Design review of a minibinder against a phage portal protein

The target was a phage portal protein from Eubacteriales, possibly a single domain of it, with this sequence: MNLQAFMVQNQRATETVKRIISDRFKNEKGEIEAFELRGITTKEEMKIRKSCMVEVAIKKGVKVKQLDQEAFMLKMATACVVYPDLKSEELQNYFGVRGEEDTLLELLSAPGEYQELLSAMQELNGYSKDMNQLKEEAKN

The starting binder had this sequence: SKKRVLKKFVNLFGKYALGQYDKEVEELRELVDGEDYKKALEKLKEVEKKVEKAPNKKMAAKLLEMIEWMKYLAEVLIKEQEEAQ

Predicted starting complex, target first:
Amino acid sequence: MNLQAFMVQNQRATETVKRIISDRFKNEKGEIEAFELRGITTKEEMKIRKSCMVEVAIKKGVKVKQLDQEAFMLKMATACVVYPDLKSEELQNYFGVRGEEDTLLELLSAPGEYQELLSAMQELNGYSKDMNQLKEEAKN
Amino acid sequence: SKKRVLKKFVNLFGKYALGQYDKEVEELRELVDGEDYKKALEKLKEVEKKVEKAPNKKMAAKLLEMIEWMKYLAEVLIKEQEEAQ
């Protein structure tokens, strides 16, 4: 039994990775300012998913819980962004909104920008690596 | 086993899709668990058509690749069932 092998920290949740989401964001030198993103922990994903479950009537007298997909994606993306700081009062005041999620949507208002962030988040969480492993197992 | 790999692909697809196809993923899990691979293959083709129309083309491309692998595995499992009879 080697429990020491499991005593490791989740570096994806504590380290950030820079990603260019749009060329609209430039510093004073005209250089593109990258976002800094972090990975989402399993505990965070479960909590966010639970918070986005809504009851939907599918027929008379019958209700089921369904995931509000758009709310879930937005909350996941919002949690992933470390820089720019979506909690910043300065940013929220500039966009005339309150809350991190509305700030993110105002920030990424140009076509395709929000979708680029979603794609970057998925790459960061290691899904491509998992896919390559499964392809290898399928070939056996 | 190929069933186990197919189950894992269904789970990965659901995670990567960020909830967009959760109903379809749940149905696929049930069909694979019940070894109804013909119905699973039909469901995969239905999901494929929906994913082809999705607005996020980068995400759709990855999902479609997963669907191709899942269809392959379902077809192999169908053939294995027919040979066992």
């Amino acid at each position: 039994m080697n429990l020491q092998a499991f005593m490791v920290q989740n570096q994806r949740a504590t380290e950030t990775v820079k990603r260019i989401i749009s060329d609209r964001f430039k510093n004073e030198k005209g250089e593109i300012e990258a976002f800094e993103l972090r990975g989402i922990t399993t505990k965070e994903e479960m909590k966010i998913r639970k918070s986005c479950m809504v009851e939907v009537a599918i027929k008379k007298g019958v209700k089921v819980k369904q995931l509000d997909q758009e709310a879930f994606m937005l909350k996941m993306a919002t949690a992933c962004v470390v820089y720019p700081d979506l909690k910043s009062e300065e940013l929220q005041n500039y966009f005339g909104v309150r809350g991190e999620e509305d700030t993110l949507l105002e920030l990424l208002s140009a076509p395709g920008e929000y979708q680029e962030l979603l794609s970057a988040m998925q790459e960061l969480n290691g899904y491509s690596k998992d896919m390559n492993q499964l392809k290898e197992e399928a070939k056996n | 086993s190929k069933k186990r790999v197919l189950k894992k692909f269904v789970n990965l697809f659901g995670k990567y899709a960020l909830g967009q196809y959760d109903k379809e993923v749940e149905e696929l899990r049930e069909l694979v668990d019940g070894e109804d691979y013909k119905k699973a293959l039909e469901k995969l083709k239905e999901v494929e058509k929906k994913v082809e129309k999705a607005p996020n083309k980068k995400m759709a491309a990855k999902l479609l690749e997963m669907i191709e692998w899942m269809k392959y595995l379902a077809e192999v499992l169908i053939k294995e069932q027919e040979e066992a009879q």

All structures and binding outcomes here are computed predictions, with no experimental affinity data behind them.

Of the starting design and its K15M/G19Y variant, the better predicted binder was the starting design, which remained the current lead. Binder K15, in helix 1, had rested against target Y127, and the backbone of binder G19, in the following loop, had hydrogen-bonded to target Q69. The variant could not be placed reliably on the target. Tyrosine may have restricted a loop that relied on glycine's flexibility, but the loss of the lysine could also have mattered.

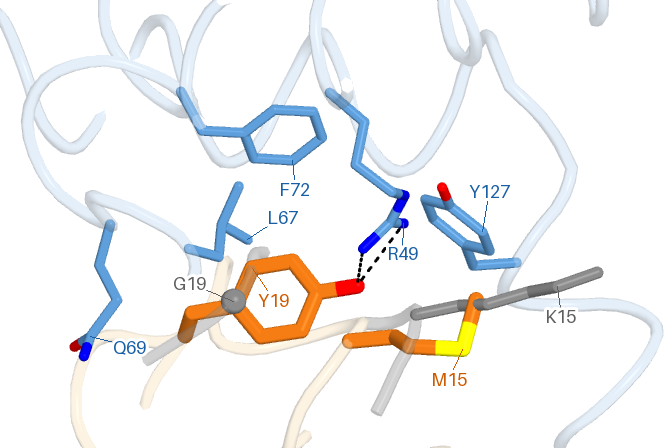
Binder G19Y and K15M near target R49, L67, Q69, F72 and Y127, with old side chains in gray, new ones in orange and target residues in blue. In every panel, a dashed line is a polar contact in that particular model; some don't hold up in repeat predictions, and the text doesn't count them.

With E65D/Y72L, the predicted interaction was essentially undisturbed, and the current lead was kept. In binder helix 4, E65 had packed against target M131 and K135 and formed a salt bridge with the latter. The shorter aspartate kept only the salt bridge. Binder Y72 had merely grazed target A138, and leucine made no lasting contact, so the lost packing seemed to count for little.

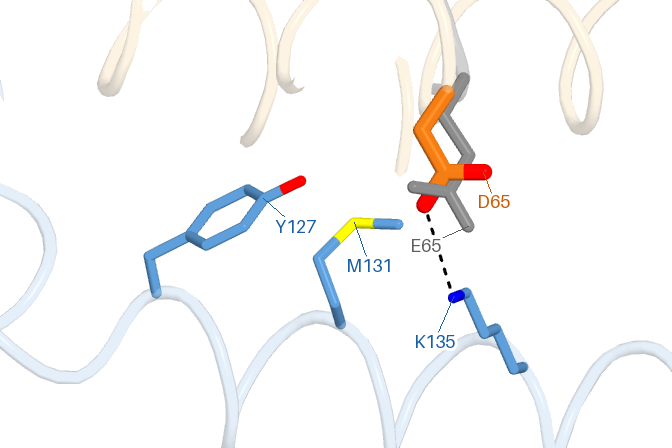
Binder E65D beside target Y127, M131 and K135.

Introducing A17I/L73A into the binder lowered its predicted affinity for the target. Binder A17, in helix 1, had made no stable contact, whereas L73, in helix 4, had leaned on target A138. No dependable model of the complex emerged. Trimming the leucine may have removed useful hydrophobic contact, or the branched isoleucine may have crowded the end of helix 1.

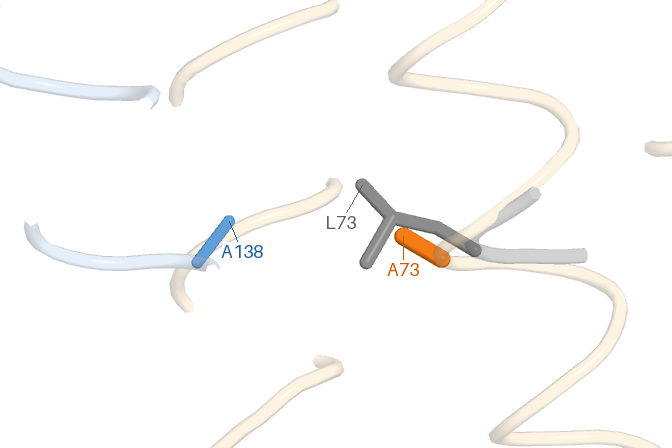
Binder L73A opposite target A138.

Once R4Y/Y16R/E65D was made, the modelled interaction was undermined. In binder helix 1, R4 had lacked a steady partner, but Y16 had packed against target Q122 and Y127, with a backbone hydrogen bond to the glutamine. The variant's binding mode was uncertain. Since E65D had been tolerated earlier, exchanging the aromatic ring of Y16 for a flexible, charged arginine was the likeliest cause, though it was not tested alone.

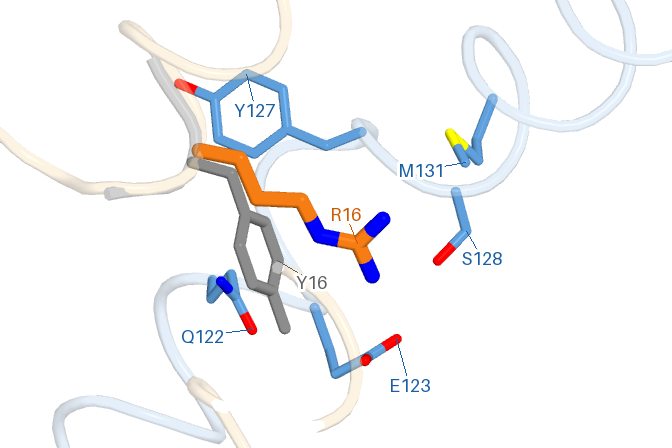
Binder Y16R among target Q122, E123, Y127, S128 and M131.

Binding after Y16W/E65V was predicted to be weaker. The substitutions enlarged the binder ring that had lain against target Q122 and Y127 and removed the acid that had paired with target K135. The new contacts could not be established. Tryptophan may have fitted the site poorly, and valine, which is less suited to helices than glutamate, may have added to the cost.

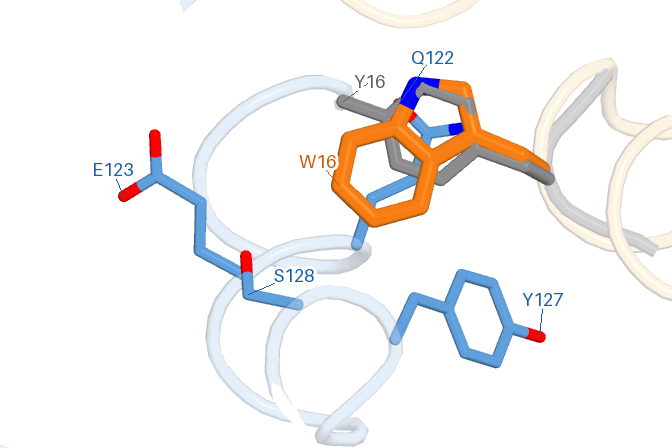
Binder Y16W with target Q122, E123, Y127 and S128.

Between the current lead and the L18Y/K58R variant, the predictions favored the variant, which became the current lead. In the binder loop, L18 had touched target M73 and M121. Tyrosine kept both and also reached target F72, M76 and Q122, suggesting that its ring filled this largely hydrophobic patch more fully. In binder helix 4, R58 retained the lysine's salt bridge to target E116 and packed against that residue in place of target S119. Elsewhere, binder K15 traded its contact with target Y127 for a salt bridge to target D130, and binder Y16 gained hydrogen bonds to the backbone of target N125 and G126.

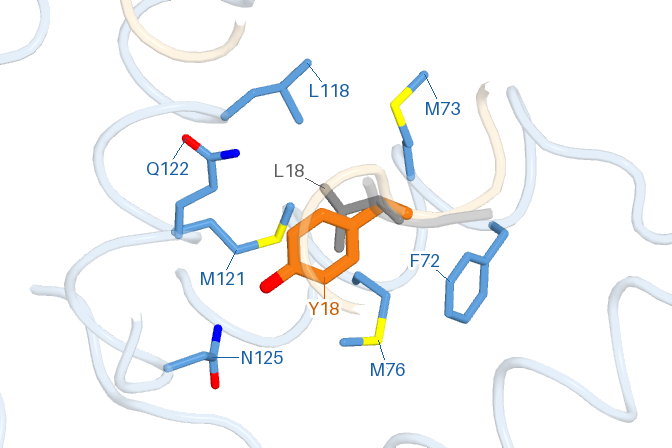
Binder L18Y amid target F72, M73, M76, L118, M121, Q122 and N125.

Due to M66V/W69E, the predicted interaction was reinforced, and both helix 4 substitutions were carried forward. Binder V66 lay against target Y127 and M131, as methionine had. Binder W69 had contacted target K135 and A138, whereas glutamate contacted target M131 and K135. An acid may have suited the neighborhood of that lysine better than a bulky indole, although no salt bridge appeared between them. Binder L12 also shifted from target M131 to Y127. Neither substitution could be credited separately.

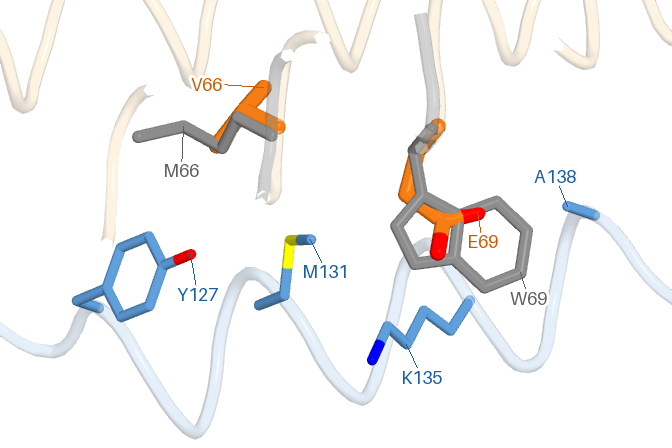
Binder W69E and M66V facing target Y127, M131, K135 and A138.

Introducing Y16F/E69K lowered the binder's computed affinity. Binder F16 kept the tyrosine's packing and its backbone bond to target Q122, but lost the hydrogen bonds to target D130 and to the backbone of target N125, G126 and Y127. Binder K69 still touched target M131 and K135, now setting like charges side by side. Either the missing hydroxyl or charge repulsion could explain the decline, which came even though binder E65 regained its salt bridge to target K135.

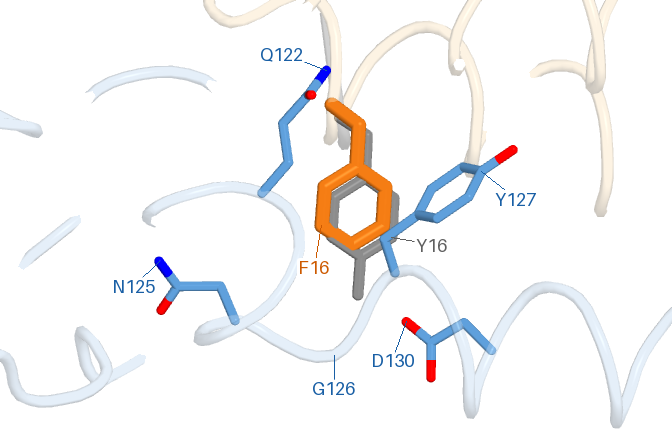
Binder Y16F against target Q122, N125, G126, Y127 and D130.

Once K62F/V66F was made, the predicted interaction was severely undermined. In binder helix 4, K62 had hydrogen-bonded to target S119, lain along target Q122 and Y127, and bonded to that tyrosine through its backbone. Binder V66 had sat against target Y127 and M131. The variant found no convincing placement, perhaps because two rigid rings a helical turn apart overcrowded the space around target Y127 while removing a polar contact.

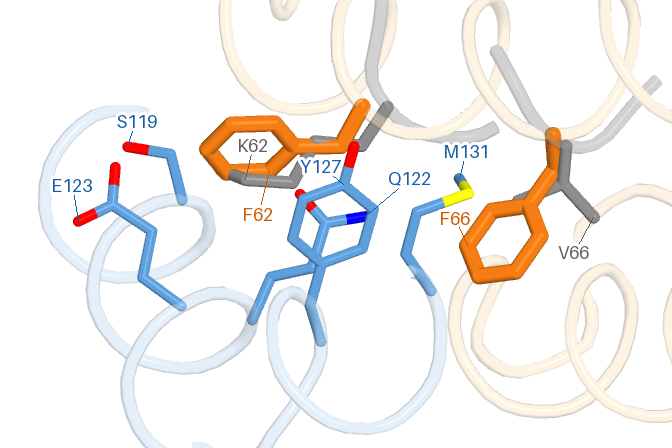
Binder K62F and V66F near target S119, Q122, E123, Y127 and M131.

Predicted binding after N11D/V66M was weaker. Binder position 11, in helix 1, made no lasting contact with either side chain, and the restored M66 met target Y127 and M131 just as valine had. Binder L12 lost its contact with target Y127, while binder E65 gained contacts with target M131 and K135. These shifts did not clearly explain the result.

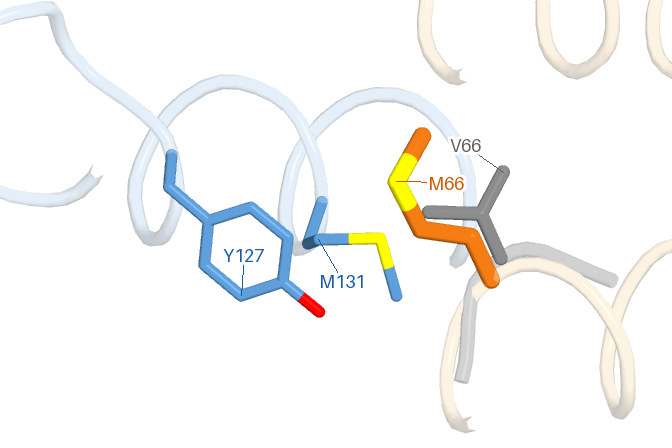
Binder V66M beside target Y127 and M131.

Of the current lead and the R4N/D22K variant, the current lead was by far the better predicted binder. By this stage binder R4 formed a salt bridge with target E137, and binder D22, in helix 2, formed another with target R49. The substitutions neutralized one charge and reversed the other, and no trustworthy bound arrangement resulted. Loss of both pairings, with possible repulsion from target R49, was a plausible cause.

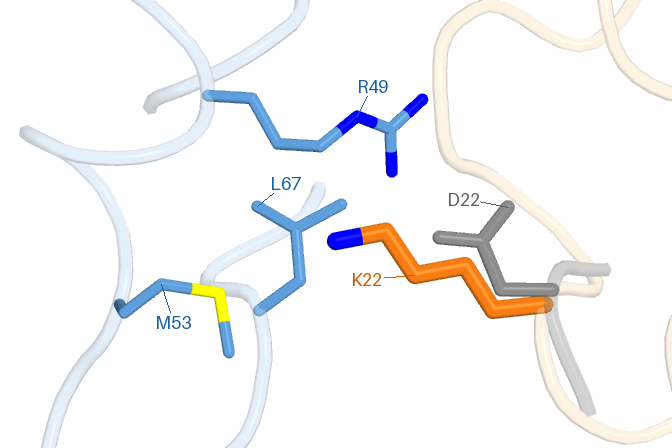
Binder D22K, with the variant overlaid on the earlier design's pose, near target R49, M53 and L67.

Due to F9I/L12F, the modelled interaction was greatly weakened. In binder helix 1, F9 had covered target M131 and L134, but isoleucine reached only the leucine. Binder F12 kept the contacts of L12 with target Y127, D130 and L134 and added target M131. Binder K62 lost its hydrogen bond to target S119, though other contacts appeared. Moving the aromatic bulk along the helix may have spoiled its fit, but the contacts alone did not account for so large a drop.

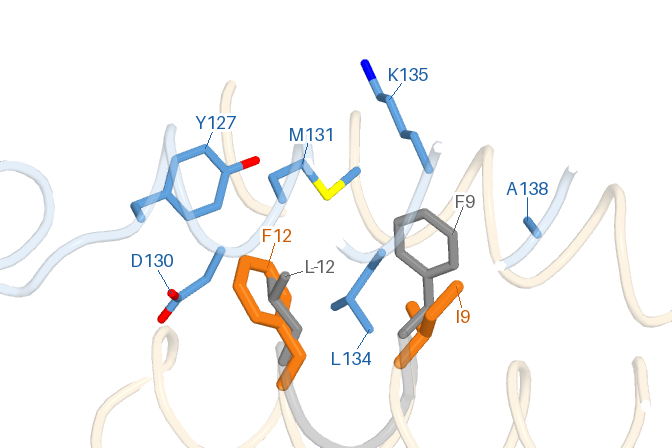
Binder L12F and F9I along target Y127, D130, M131, L134, K135 and A138.

Introducing Y18K/R58F/M59S sharply lowered the expected affinity. Binder Y18 had packed against target F72, M76, M121 and Q122, and binder R58 had paired with target E116. Its helix 4 neighbor M59 had contacted target M73, L118 and Q122. The complex could not be modelled with confidence. Putting a charge and a small polar group against hydrophobic surface, while removing a salt bridge, probably took away several supports at once.

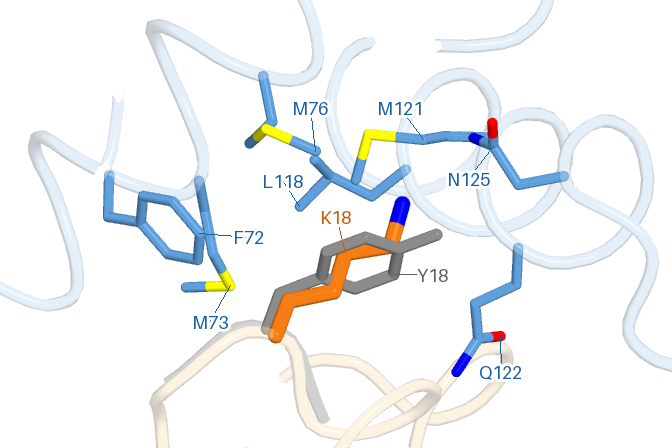
Binder Y18K, with the variant overlaid on the earlier design's pose, among target F72, M73, M76, L118, M121, Q122 and N125.

Once R58N/M59Y was made, the predicted interaction was strengthened, and this variant became the current lead. Binder N58 held target E116 by a hydrogen bond in place of the salt bridge. Binder Y59 gave up target M73, kept L118 and Q122, and added Q115, S119 and a backbone hydrogen bond to Q122. Its broad ring may have matched this face of the target helix better than methionine did. The binder loop adjusted too: Y18 left target F72 for L118 and bonded to the backbone of target M121, binder Q20 bonded to target Q115, and binder G19 lost its bond to target Q69.

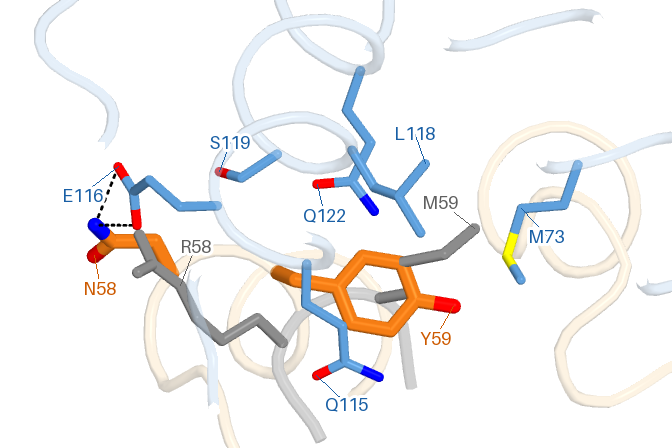
Binder M59Y and R58N with target M73, Q115, E116, L118, S119 and Q122.

Binding after L12K/Y59L/K62Q was computed to be much weaker. Binder L12 had nestled against target Y127, D130 and L134, binder Y59 had spanned the target helix from Q115 to Q122, and binder K62 had by now formed a salt bridge with target E123. The variant's position on the target was unresolved. Burying a lysine, losing the ring and removing the charge pair could each have contributed.

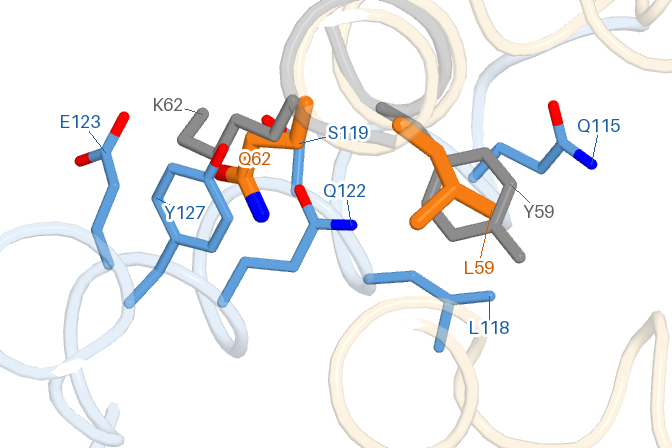
Binder K62Q and Y59L, with the variant overlaid on the earlier design's pose, near target Q115, L118, S119, Q122, E123 and Y127.

Of the current lead and the A17S/D22E/N58R variant, the better predicted binder was the variant, and its substitutions were carried forward. Binder S17 brushed target L118, where alanine had made no steady contact, and binder E22 rested on target Q69 as aspartate had. Binder R58 turned the hydrogen bond with target E116 back into a salt bridge. That pairing, now alongside binder Y59, was the most evident explanation, though its effect was not isolated.

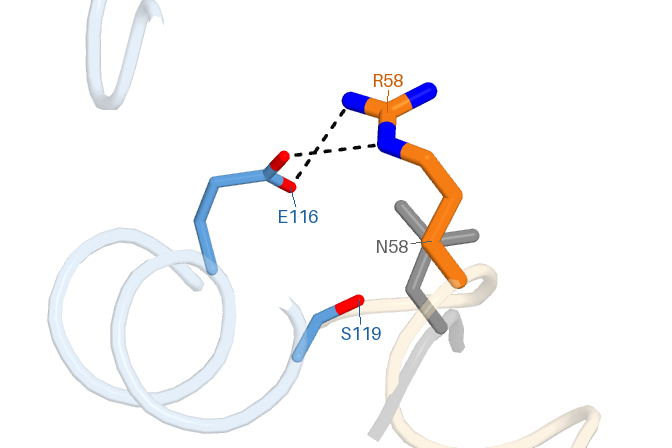
Binder N58R beside target E116 and S119.

Due to S17T/G19D/E22K, the predicted interaction was badly undermined. Binder S17 and G19 had made only glancing contact with target L118 and M73, respectively, while binder E22 had lain against target Q69. No reliable complex was obtained. Aspartate may have strained the loop or brought charge too near the methionine, and lysine at binder position 22 again reversed a charge that the target may prefer negative.

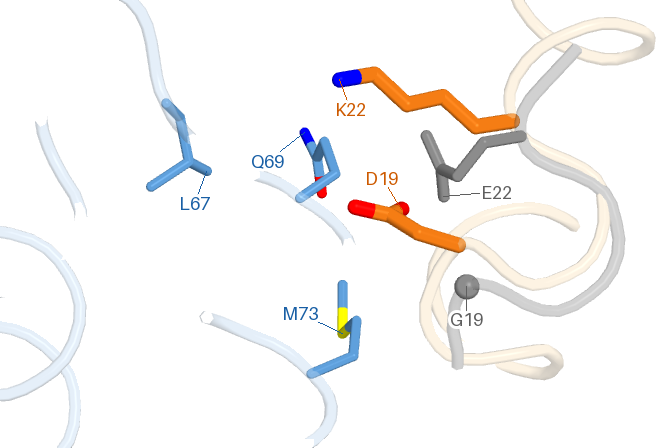
Binder G19D and E22K, with the variant overlaid on the earlier design's pose, near target L67, Q69 and M73.

Introducing S17W/Q20I lowered the predicted affinity. Binder W17 reached target Q122 and Y127, whereas serine had only skimmed target L118. Binder I20 touched target M73 but gave up the glutamine's hydrogen bond to target Q115 and its packing with target L118. Nearby, binder Y16 lost its bond to the backbone of target Y127, and binder Y18 lost contact with target L118. The new contacts apparently did not make up for these disturbances.

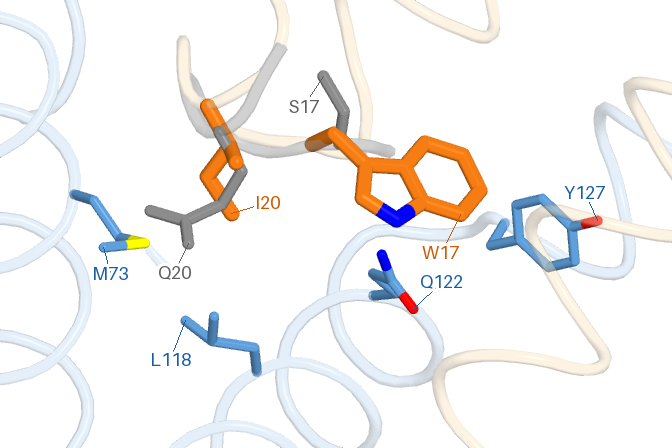
Binder Q20I and S17W, with the old binder overlaid on the new pose, near target M73, L118, Q122 and Y127.

The best design overall was the A17S/D22E/N58R variant, which differed from the start by A17S/L18Y/D22E/K58R/M59Y/M66V/W69E. It was predicted to bind far better than the starting design, and its interface was modelled with confidence.

Its sequence was: SKKRVLKKFVNLFGKYSYGQYEKEVEELRELVDGEDYKKALEKLKEVEKKVEKAPNKRYAAKLLEVIEEMKYLAEVLIKEQEEAQ

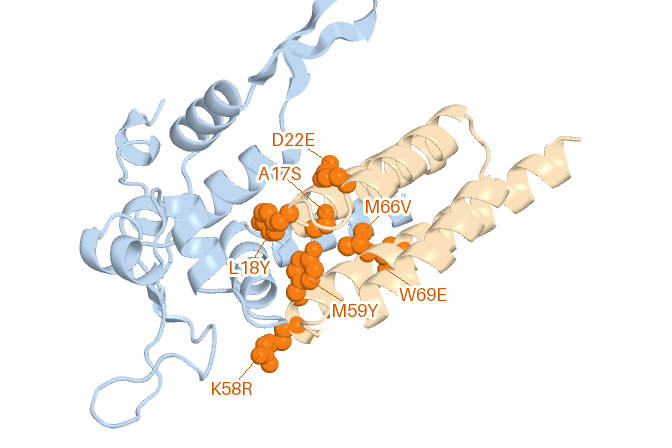
The whole final complex, with the target in pale blue, the binder in pale orange and the side chains that differ from the start as orange spheres.

Taken together, the predictions favored an interface built on binder tyrosines: Y16 packing and hydrogen-bonding around target N125 to D130, Y18 against target M73, L118 and M121, and Y59 along target Q115 to Q122. Around them they favored hydrophobic binder residues F9, L12 and a compact V66 over target Y127, M131 and L134. The preferred polar residues on the binder were R58 opposite target E116, K62 opposite target E123, Q20 bonded to target Q115, and acids at positions 22 and 69, with glycine kept at 19. Binder positions 65 and 72 tolerated aspartate and leucine.

The predictions disfavored variants that replaced binder Y16 or G19, put lysine at 12, 18, 22 or 69, moved the aromatic ring from 9 to 12, placed phenylalanines at 62 and 66, or carried a branched or bulky residue at 17. Because every variant combined substitutions, these preferences for individual positions remain inferences.